# Mutating a minibinder against a Paenibacillus DUF1292 domain-containing protein

Target, the DUF1292 domain-containing protein from Paenibacillus: MTQPNVKVLHDLKDSFGNEIILFDEQGESTAYRILAEFEHESLAYAVIQSKELQKEGEVAIFRIVRNEDGAPELETIEDDDEWETVSELYDEMTVPSDLE

Starting minibinder: HLSAAEKLRIMYLRLMKYARPERREPIRNRYENQVKAVRENPEFDEEVEEGYEEVMAEGDELEAARLVQRFFRRLRHKIIAAALSKFNNQ

A model of the two together, with the target as the first chain:
């Protein structure tokens, strides 16, 4: 099997290590393990997972962007087609299907 | 008129009918979290209705279950994204 159509990245891991902490609107923090970082078609993506998501067999996927200081930030993928494409790329790597 | 939670339950049962045995517990955990989020956040009602209508329009039951799986993953993503306002790594 040749490599998928992605380039592996280390941007978040270089800045934050193997785990990042995200806050919800209520101010509650949750730790997310960084499972993958990759570039596809010139856009950078991160796949992260909390313990709750691990129990669901799911992941969260965000776009990685840089702020004015060059630090990485996570951005929501609002385009459903983009999300589906990136989700399928990651599924080829690890996530098991609910169905046969 | 079905509530968002009732639509999720109908879709969940459709998915579970065809789910691999080893996936049933993770699917239930995901479903319970999604129902909780939807009950607490009416902003998701339109998204759930759109997904429900797409699933119910599919005449083939297995393909409908595949649509449910895809919808539940997308809904989970949107729930997480909506809940997170910023990230910090301490």
């Amino acid at each position: 099997m040749t490599q998928p159509n992605v380039k592996v990245l280390h941007d978040l891991k270089d800045s934050f290590g193997n785990e990042i902490i995200l806050f919800d609107e209520q101010g509650e923090s949750t730790a997310y393990r960084i499972l993958a970082e990759f570039e596809h078609e010139s856009l950078a993506y991160a796949v992260i997972q909390s313990k709750e998501l691990q129990k669901e067999g799911e992941v969260a996927i965000f776009r990685i962007v840089r702020n004015e200081d060059g630090a990485p930030e996570l951005e929501t993928i609002e385009d459903d087609d983009e999300w589906e494409t990136v989700s399928e790329l990651y599924d080829e790597m690890t996530v098991p299907s609910d169905l046969e | 008129h079905l509530s968002a939670a009732e639509k999720l339950r109908i879709m969940y049962l459709r998915l579970m009918k065809y789910a691999r045995p080893e996936r049933r517990e993770p699917i239930r955990n995901r479903y319970e979290n999604q129902v909780k989020a939807v009950r607490e956040n009416p902003e998701f009602d339109e998204e759930v209705e759109e997904g429900y209508e797409e699933v119910m329009a599919e005449g083939d039951e297995l393909e409908a279950a595949r649509l449910v799986q895809r919808f539940f993953r997308r809904l989970r993503h949107k729930i997480i994204a909506a809940a997170l306002s910023k990230f910090n790594n301490q």

All structures and binding effects here are model predictions, and experiments might show something different.

## Trial 1: L15Q+Q69L+R76W

With L15Q+Q69L+R76W in the binder, computed binding goes down. The model cannot place this variant reliably, so only the old contacts are informative. Binder L15 rests against target L99, Q69 hydrogen-bonds to the backbone of target D98, and R76, on helix 4, forms salt bridges with target E52 and E56. Each replacement gives up the chemistry suited to its partner, and any could be responsible. The starting sequence remains the working design.

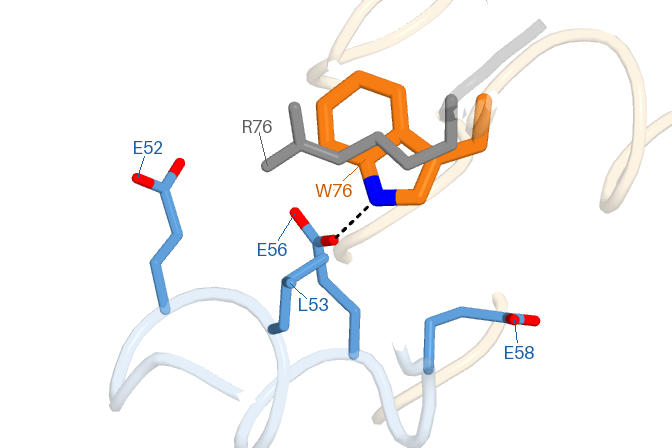
R76W beside target E52, L53, E56 and E58, with the old side chain in gray, the new one in orange and target residues in blue. Dashes in these pictures mark polar contacts in a single prediction; the text follows the consensus of the predictions, so the two can differ.

## Trial 2: Y18F+R73K

Y18F+R73K makes the modelled interaction much stronger. On helix 1, binder F18 lacks the tyrosine hydroxyl and grazes target E100 as well as L99. On helix 4, K73 keeps arginine's salt bridges to target E58 and D91, with less packing against E58. Elsewhere, binder N29 settles against target K55 and E56, while binder R74 loses its salt bridge to target D80. These modest shifts do not explain so large a gain. Both mutations enter the working design.

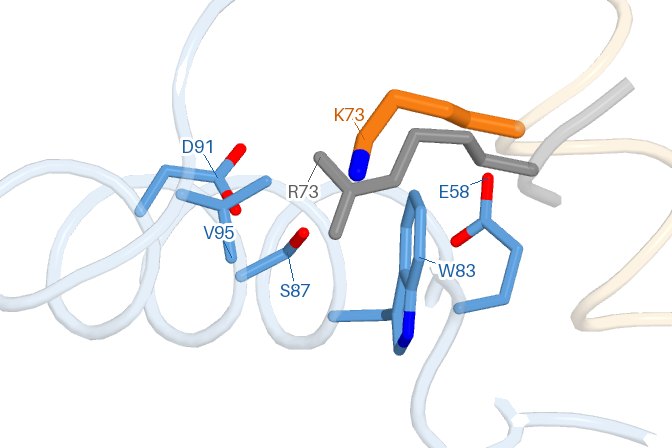
R73K among target E58, W83, S87 and D91.

## Trial 3: L62I+I80Y

For L62I+I80Y, the predicted effect is strongly negative. Binder position 62 has almost no contact either way. Binder I80, on helix 4, sits against target L53 and A60, whereas tyrosine leaves L53, reaches target F62 and hydrogen-bonds to target Y32. Meanwhile, the salt bridge from binder K73 to target E58 disappears. The larger ring may gain its contacts at the cost of the neighbouring fit. Neither mutation is kept.

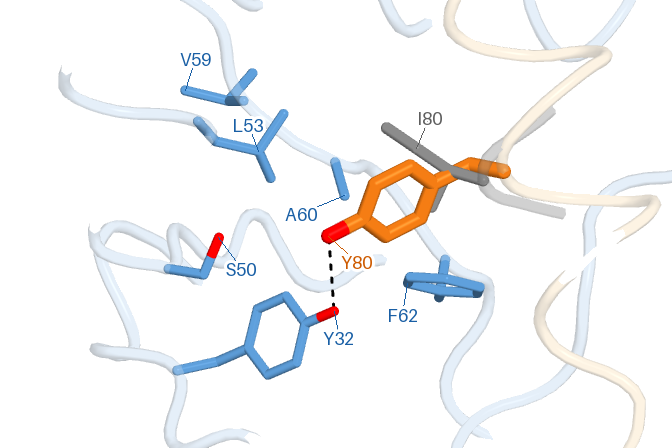
I80Y with target Y32, L53, A60 and F62.

## Trial 4: L15F+P26L

L15F+P26L sends computed binding sharply down. Binder F15 adds target D98 to the existing contact with L99, and L26 lies against target E56 as proline did. Further along helix 2, however, binder N29 loses its packing on target K55 and E56, and N33 its hydrogen bond to target E52. Extra bulk or the loss of proline's rigidity may shift this helix. The working design is unchanged.

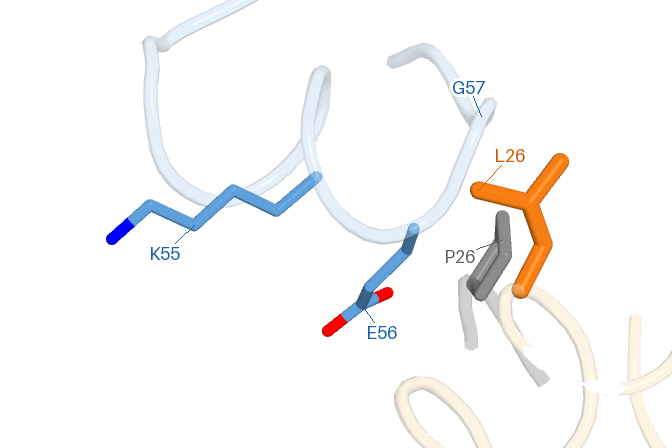
P26L next to target K55, E56 and G57.

## Trial 5: R20E+R74E+H77N

After R20E+R74E+H77N, the modelled interaction is much weaker, and no trustworthy arrangement of the complex emerges. In the working design, binder loop residue R20 hydrogen-bonds to the backbone of target S97 and D98. On helix 4, R74 lies near target D80, and H77 hydrogen-bonds to target W83 and the backbone of target I77. Reversing positive charges against such an acidic surface probably causes repulsion, and asparagine lacks histidine's ring for packing. The variant is dropped.

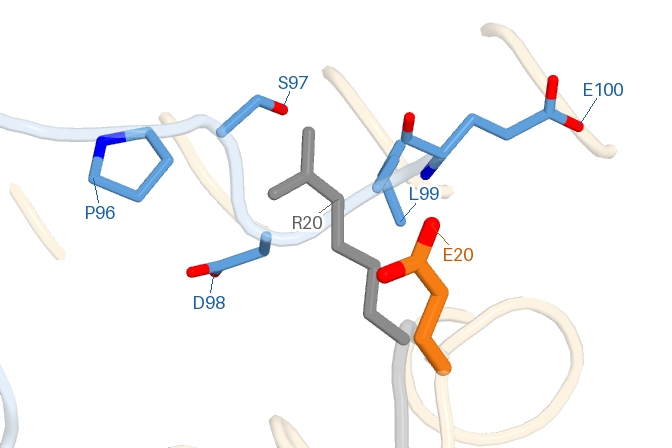
R20E near target S97, D98, L99 and E100, with the variant laid onto the earlier design's pose.

## Trial 6: R23M+A65I

R23M+A65I leaves computed binding essentially unchanged. Binder M23, on helix 2, still touches target D98 but cannot form arginine's salt bridge. On helix 4, I65 meets target L99 as alanine did, while binder L15 and R66 lose contact with that leucine. The salt bridge therefore seems dispensable, unless other changes compensate for it. The working design retains R23 and A65.

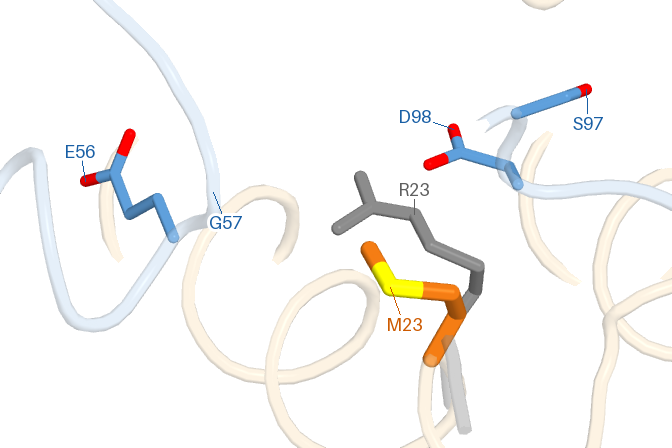
R23M with target E56, G57, S97 and D98.

## Trial 7: L67K+F87R

The predicted effect of L67K+F87R is positive. Binder position 67, on helix 4, has no lasting contact with the target before or after. In the binder's C-terminal tail, R87 keeps phenylalanine's contacts with target F23 and D24 and extends to E25. Arginine plausibly suits this patch because it combines a long packing surface with a positive tip. Both mutations also raise the binder's net charge, which may help against an acidic target. The pair is carried forward.

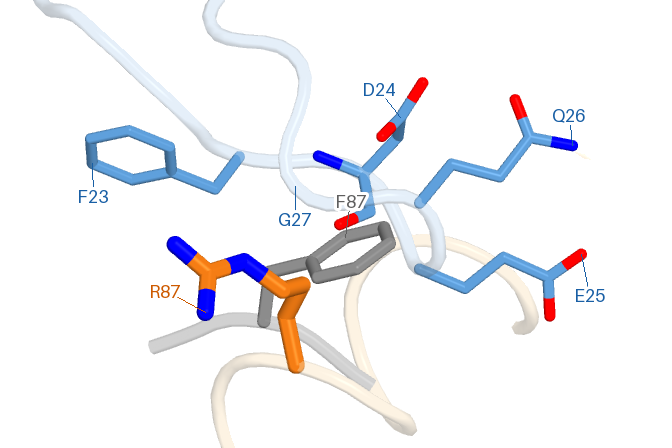
F87R alongside target F23, D24 and E25.

## Trial 8: R76D+A81T

Under R76D+A81T, the modelled interaction gets weaker. Binder R76 forms salt bridges with target E52 and E56 and leans on L53. Aspartate loses these contacts and puts a negative charge near E56. Binder T81 simply preserves alanine's contact with target T76. The charge reversal is the likelier cause, consistent with the loss that accompanied R76W, although neither trial isolates this position. Both mutations are discarded.

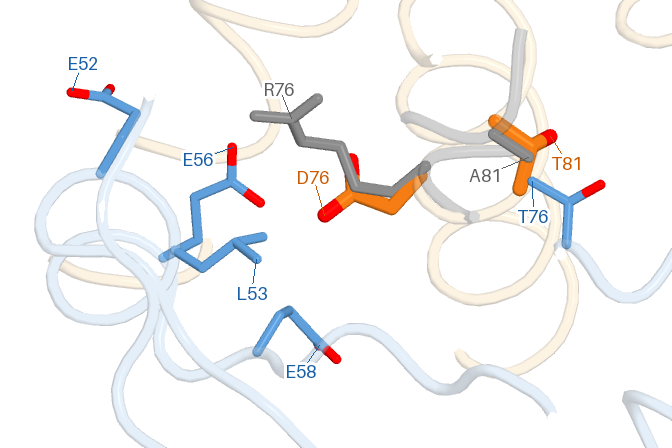
R76D+A81T with target E52, L53, E56, E58 and T76.

## Trial 9: N29Y+R30L+N33R

With N29Y+R30L+N33R, all on helix 2, computed binding goes up. Binder Y29 trades a hydrogen bond to the backbone of target K55 for packing against K55 and E56. L30 stays against target E56 and E58 but gives up arginine's salt bridges to E58 and D98. R33 replaces hydrogen bonds to target E52 and E56 with packing against both and a salt bridge to E52.

Charged side chains have nonpolar stems, and covering them may be useful here, together with moving the positive charge along the helix. All three mutations join the working design.

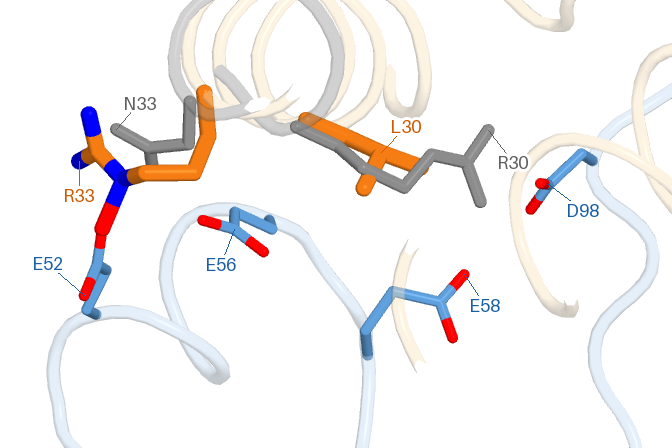
R30L+N33R facing target E52, E56, E58 and D98.

## Trial 10: I27D+K78R

I27D+K78R has a large negative predicted effect. Binder R78, on helix 4, preserves lysine's salt bridge to target D80. On helix 2, I27 only brushes target D98, and aspartate loses even that. Binder F18 and R20 also lose hydrogen bonds to the backbone of target E100 and S97, respectively. An acid at position 27 may repel the target's acidic tail or disturb the binder's own packing. The working design stands.

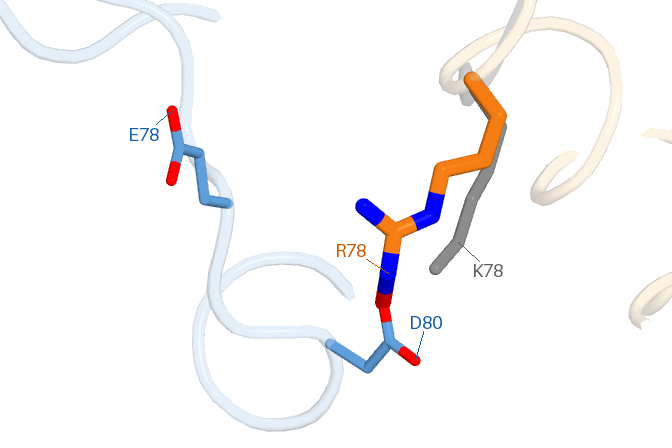
K78R near target E78 and D80.

## Trial 11: I27T+R66L+L84E

With I27T+R66L+L84E, the modelled interaction weakens greatly. Binder T27 loses the faint contact with target D98, while L66 touches target L99 as arginine did. Just beyond helix 4, binder L84 nestles against target D24 and F62, but glutamate only skims the surrounding aromatic patch. Backbone hydrogen bonds from binder A83 to target E25 and from binder K86 to target T76 vanish. A charge in this largely nonpolar site may loosen the binder's tail, though losing I27 could also matter. None is retained.

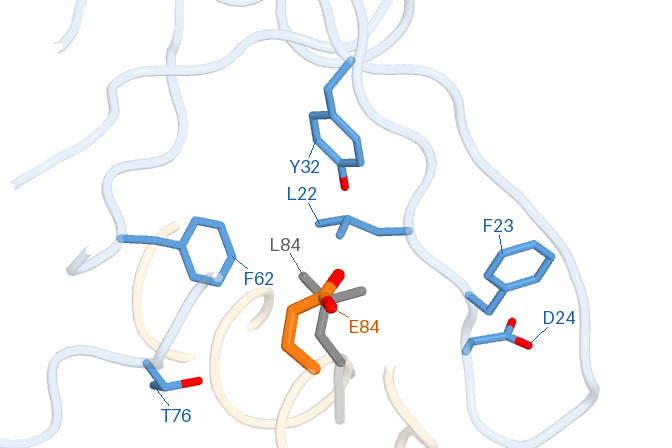
L84E among target L22, F23, D24, Y32 and F62.

## Trial 12: R20E+K86Y

R20E+K86Y brings computed binding down. Binder R20 lies along target D98, L99 and E100 and hydrogen-bonds to the backbone from S97 to L99, whereas glutamate holds none of this stretch. Binder Y86 touches target E25 but loses the backbone hydrogen bond to target T76, and the binder shifts on the target. R20E has now appeared in two weaker variants, which fits repulsion by the target's acidic tail without proving it. The pair is set aside.

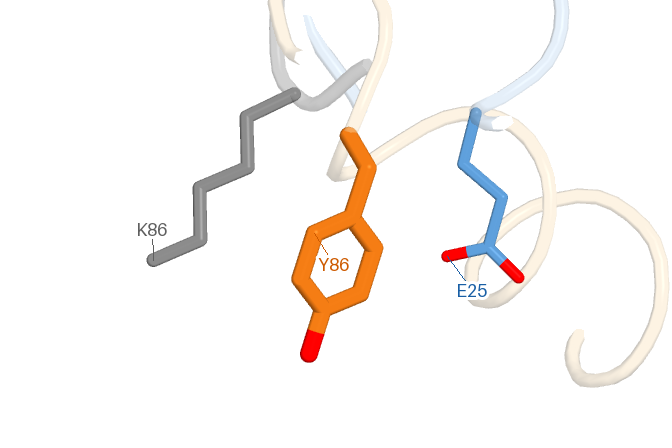
K86Y near target E25, with the old binder laid onto the new pose.

## Trial 13: R74S+N88D

For R74S+N88D, the predicted effect is steeply negative. Binder S74 still touches target W83, though without a positive charge. Binder N88 touches target L22 and hydrogen-bonds to the backbone of target F23 and L74, and aspartate loses all of this. The working design's salt bridge from binder R87 to target E73 goes too. Unlike asparagine, an aspartate side chain cannot normally donate a hydrogen bond, which may help explain the tail's release. The working design stays as it is.

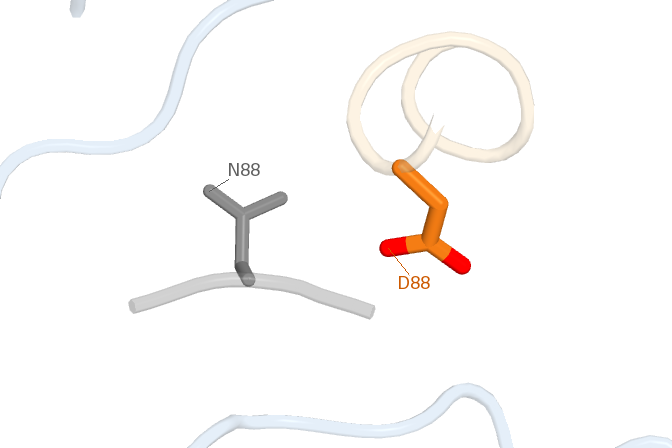
N88D, with the old binder laid onto the new pose and no target residue close enough to draw.

## Trial 14: R33N+K73R

R33N+K73R restores two starting residues, and the modelled interaction gets weaker. Binder N33 hydrogen-bonds to target E52 and E56 in place of arginine's packing and salt bridge, and binder R76 also loses its bridge to E52. Binder R73 keeps the contacts with target E58 and W83 and adds a bridge to D91. Reduced charge pairing at E52 is a plausible cause, but trial 2 leaves open a preference for lysine at 73. R33 and K73 stay.

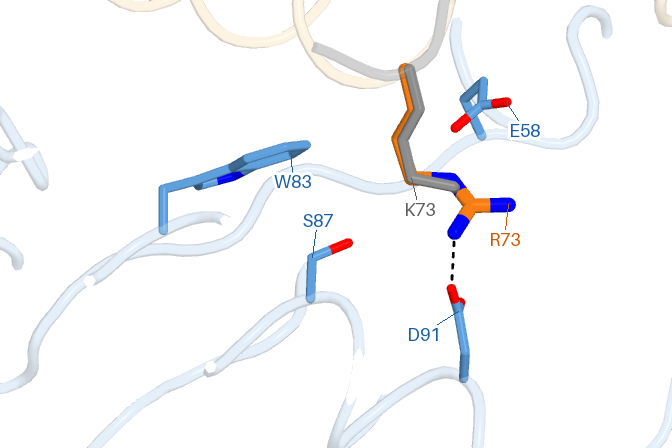
K73R with target E58, W83, S87 and D91.

## Trial 15: P21K+A65W

On introducing P21K+A65W, computed binding falls a long way. Binder P21, at the start of helix 2, and A65 make only glancing contact with target E100 and L99, respectively, and neither replacement keeps it. Hydrogen bonds from binder F18 and R20 to the target's tail are lost as well. Proline may shape the adjoining loop, or tryptophan may be too bulky where isoleucine seemed tolerated. Neither mutation is adopted.

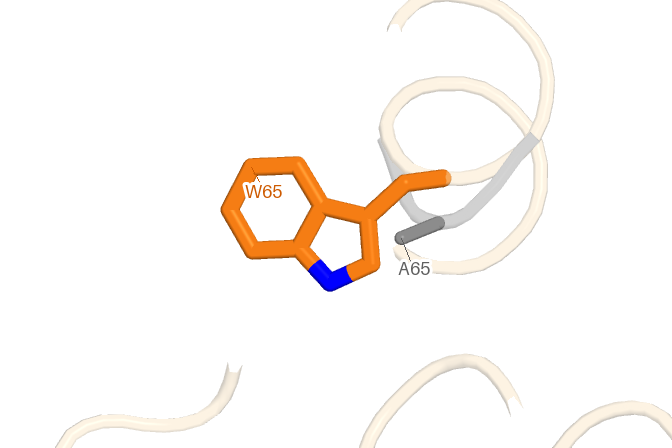
A65W, with the old binder laid onto the new pose and no target residue near enough to show.

## Trial 16: K73N+K86H

K73N+K86H weakens the modelled interaction considerably. Binder N73 still meets target W83, but this short, neutral side chain cannot form a salt bridge with target E58. Binder H86 loses the backbone hydrogen bond to target T76, and binder N88 loses its own to target L74. Both helix 4 and the tail give up contacts, so the cost cannot be assigned to one site. The working design keeps both lysines.

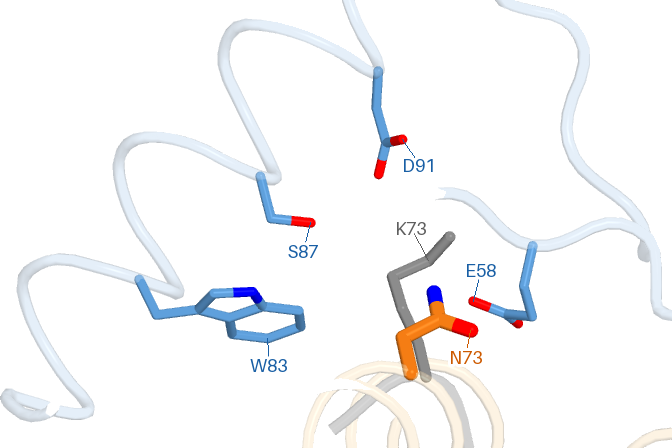
K73N beside target E58, W83, S87 and D91.

## Trial 17: F18L+K73F

With F18L+K73F, computed binding drops markedly. Binder L18 loses the backbone hydrogen bond to target E100 and only grazes that region. Binder F73 spreads across target E58, V59, I61, W83 and S87 but forfeits the salt bridge to E58, and several contacts of the binder's tail are lost. As with N73, a neutral residue at this position accompanies a large loss, suggesting that broader packing does not replace the charge. The variant is not kept.

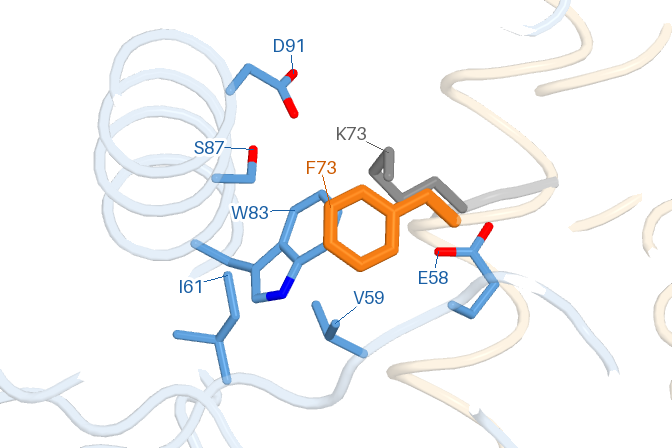
K73F surrounded by target E58, V59, I61, W83, S87 and D91.

## What the target wants from a binder

The best design is the one from trial 9, carrying Y18F+N29Y+R30L+N33R+L67K+R73K+F87R. Its modelled interaction is much stronger than that of the start, and its interface is predicted with confidence.

Final minibinder: HLSAAEKLRIMYLRLMKFARPERREPIRYLYERQVKAVRENPEFDEEVEEGYEEVMAEGDELEAARKVQRFFKRLRHKIIAAALSKRNNQ

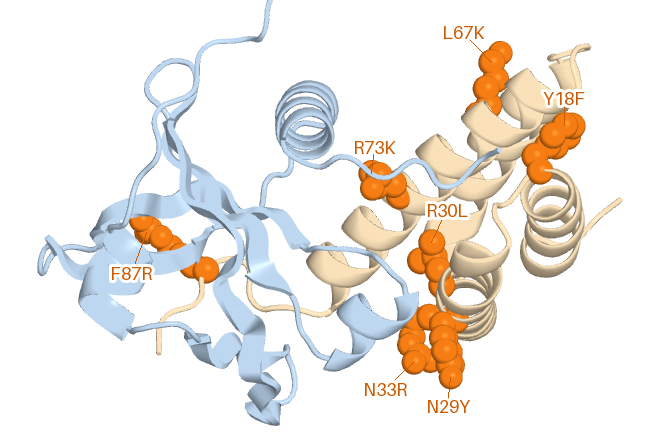
The final complex, with the target in pale blue, the binder in pale orange and side chains that differ from the start as orange spheres.

The predictions favor positive side chains placed against the target's acids, though every trial changes several residues, so single-position preferences remain inferences. Binder R33 and R76 pair with target E52, R76 also with E56, K73 with E58, K78 with D80 and R87 with E73. Binder R20, supported by F18, holds the target's C-terminal tail. Not every salt bridge appears necessary: those from binder positions 23 and 30 can be lost without an overall predicted cost.

Around these charges, the predictions favor well-fitted packing. Binder Y29 and L30 cover the target's K55 to E58 stretch, H77 lies against target W83, and the aliphatic I80 and L84 meet target L53 and F62, respectively. The binder's tail does best with K86 and the neutral amide N88, which go with intact backbone hydrogen bonds to the target.

The changes to avoid, on this computed evidence, are acids at binder positions 20, 27, 74, 76, 84 and 88, neutral residues at 73, and replacement of the prolines at 21 and 26. Large aromatic rings at 15, 65, 76 and 80 also appear only in variants with weaker predicted binding, even when they add contacts.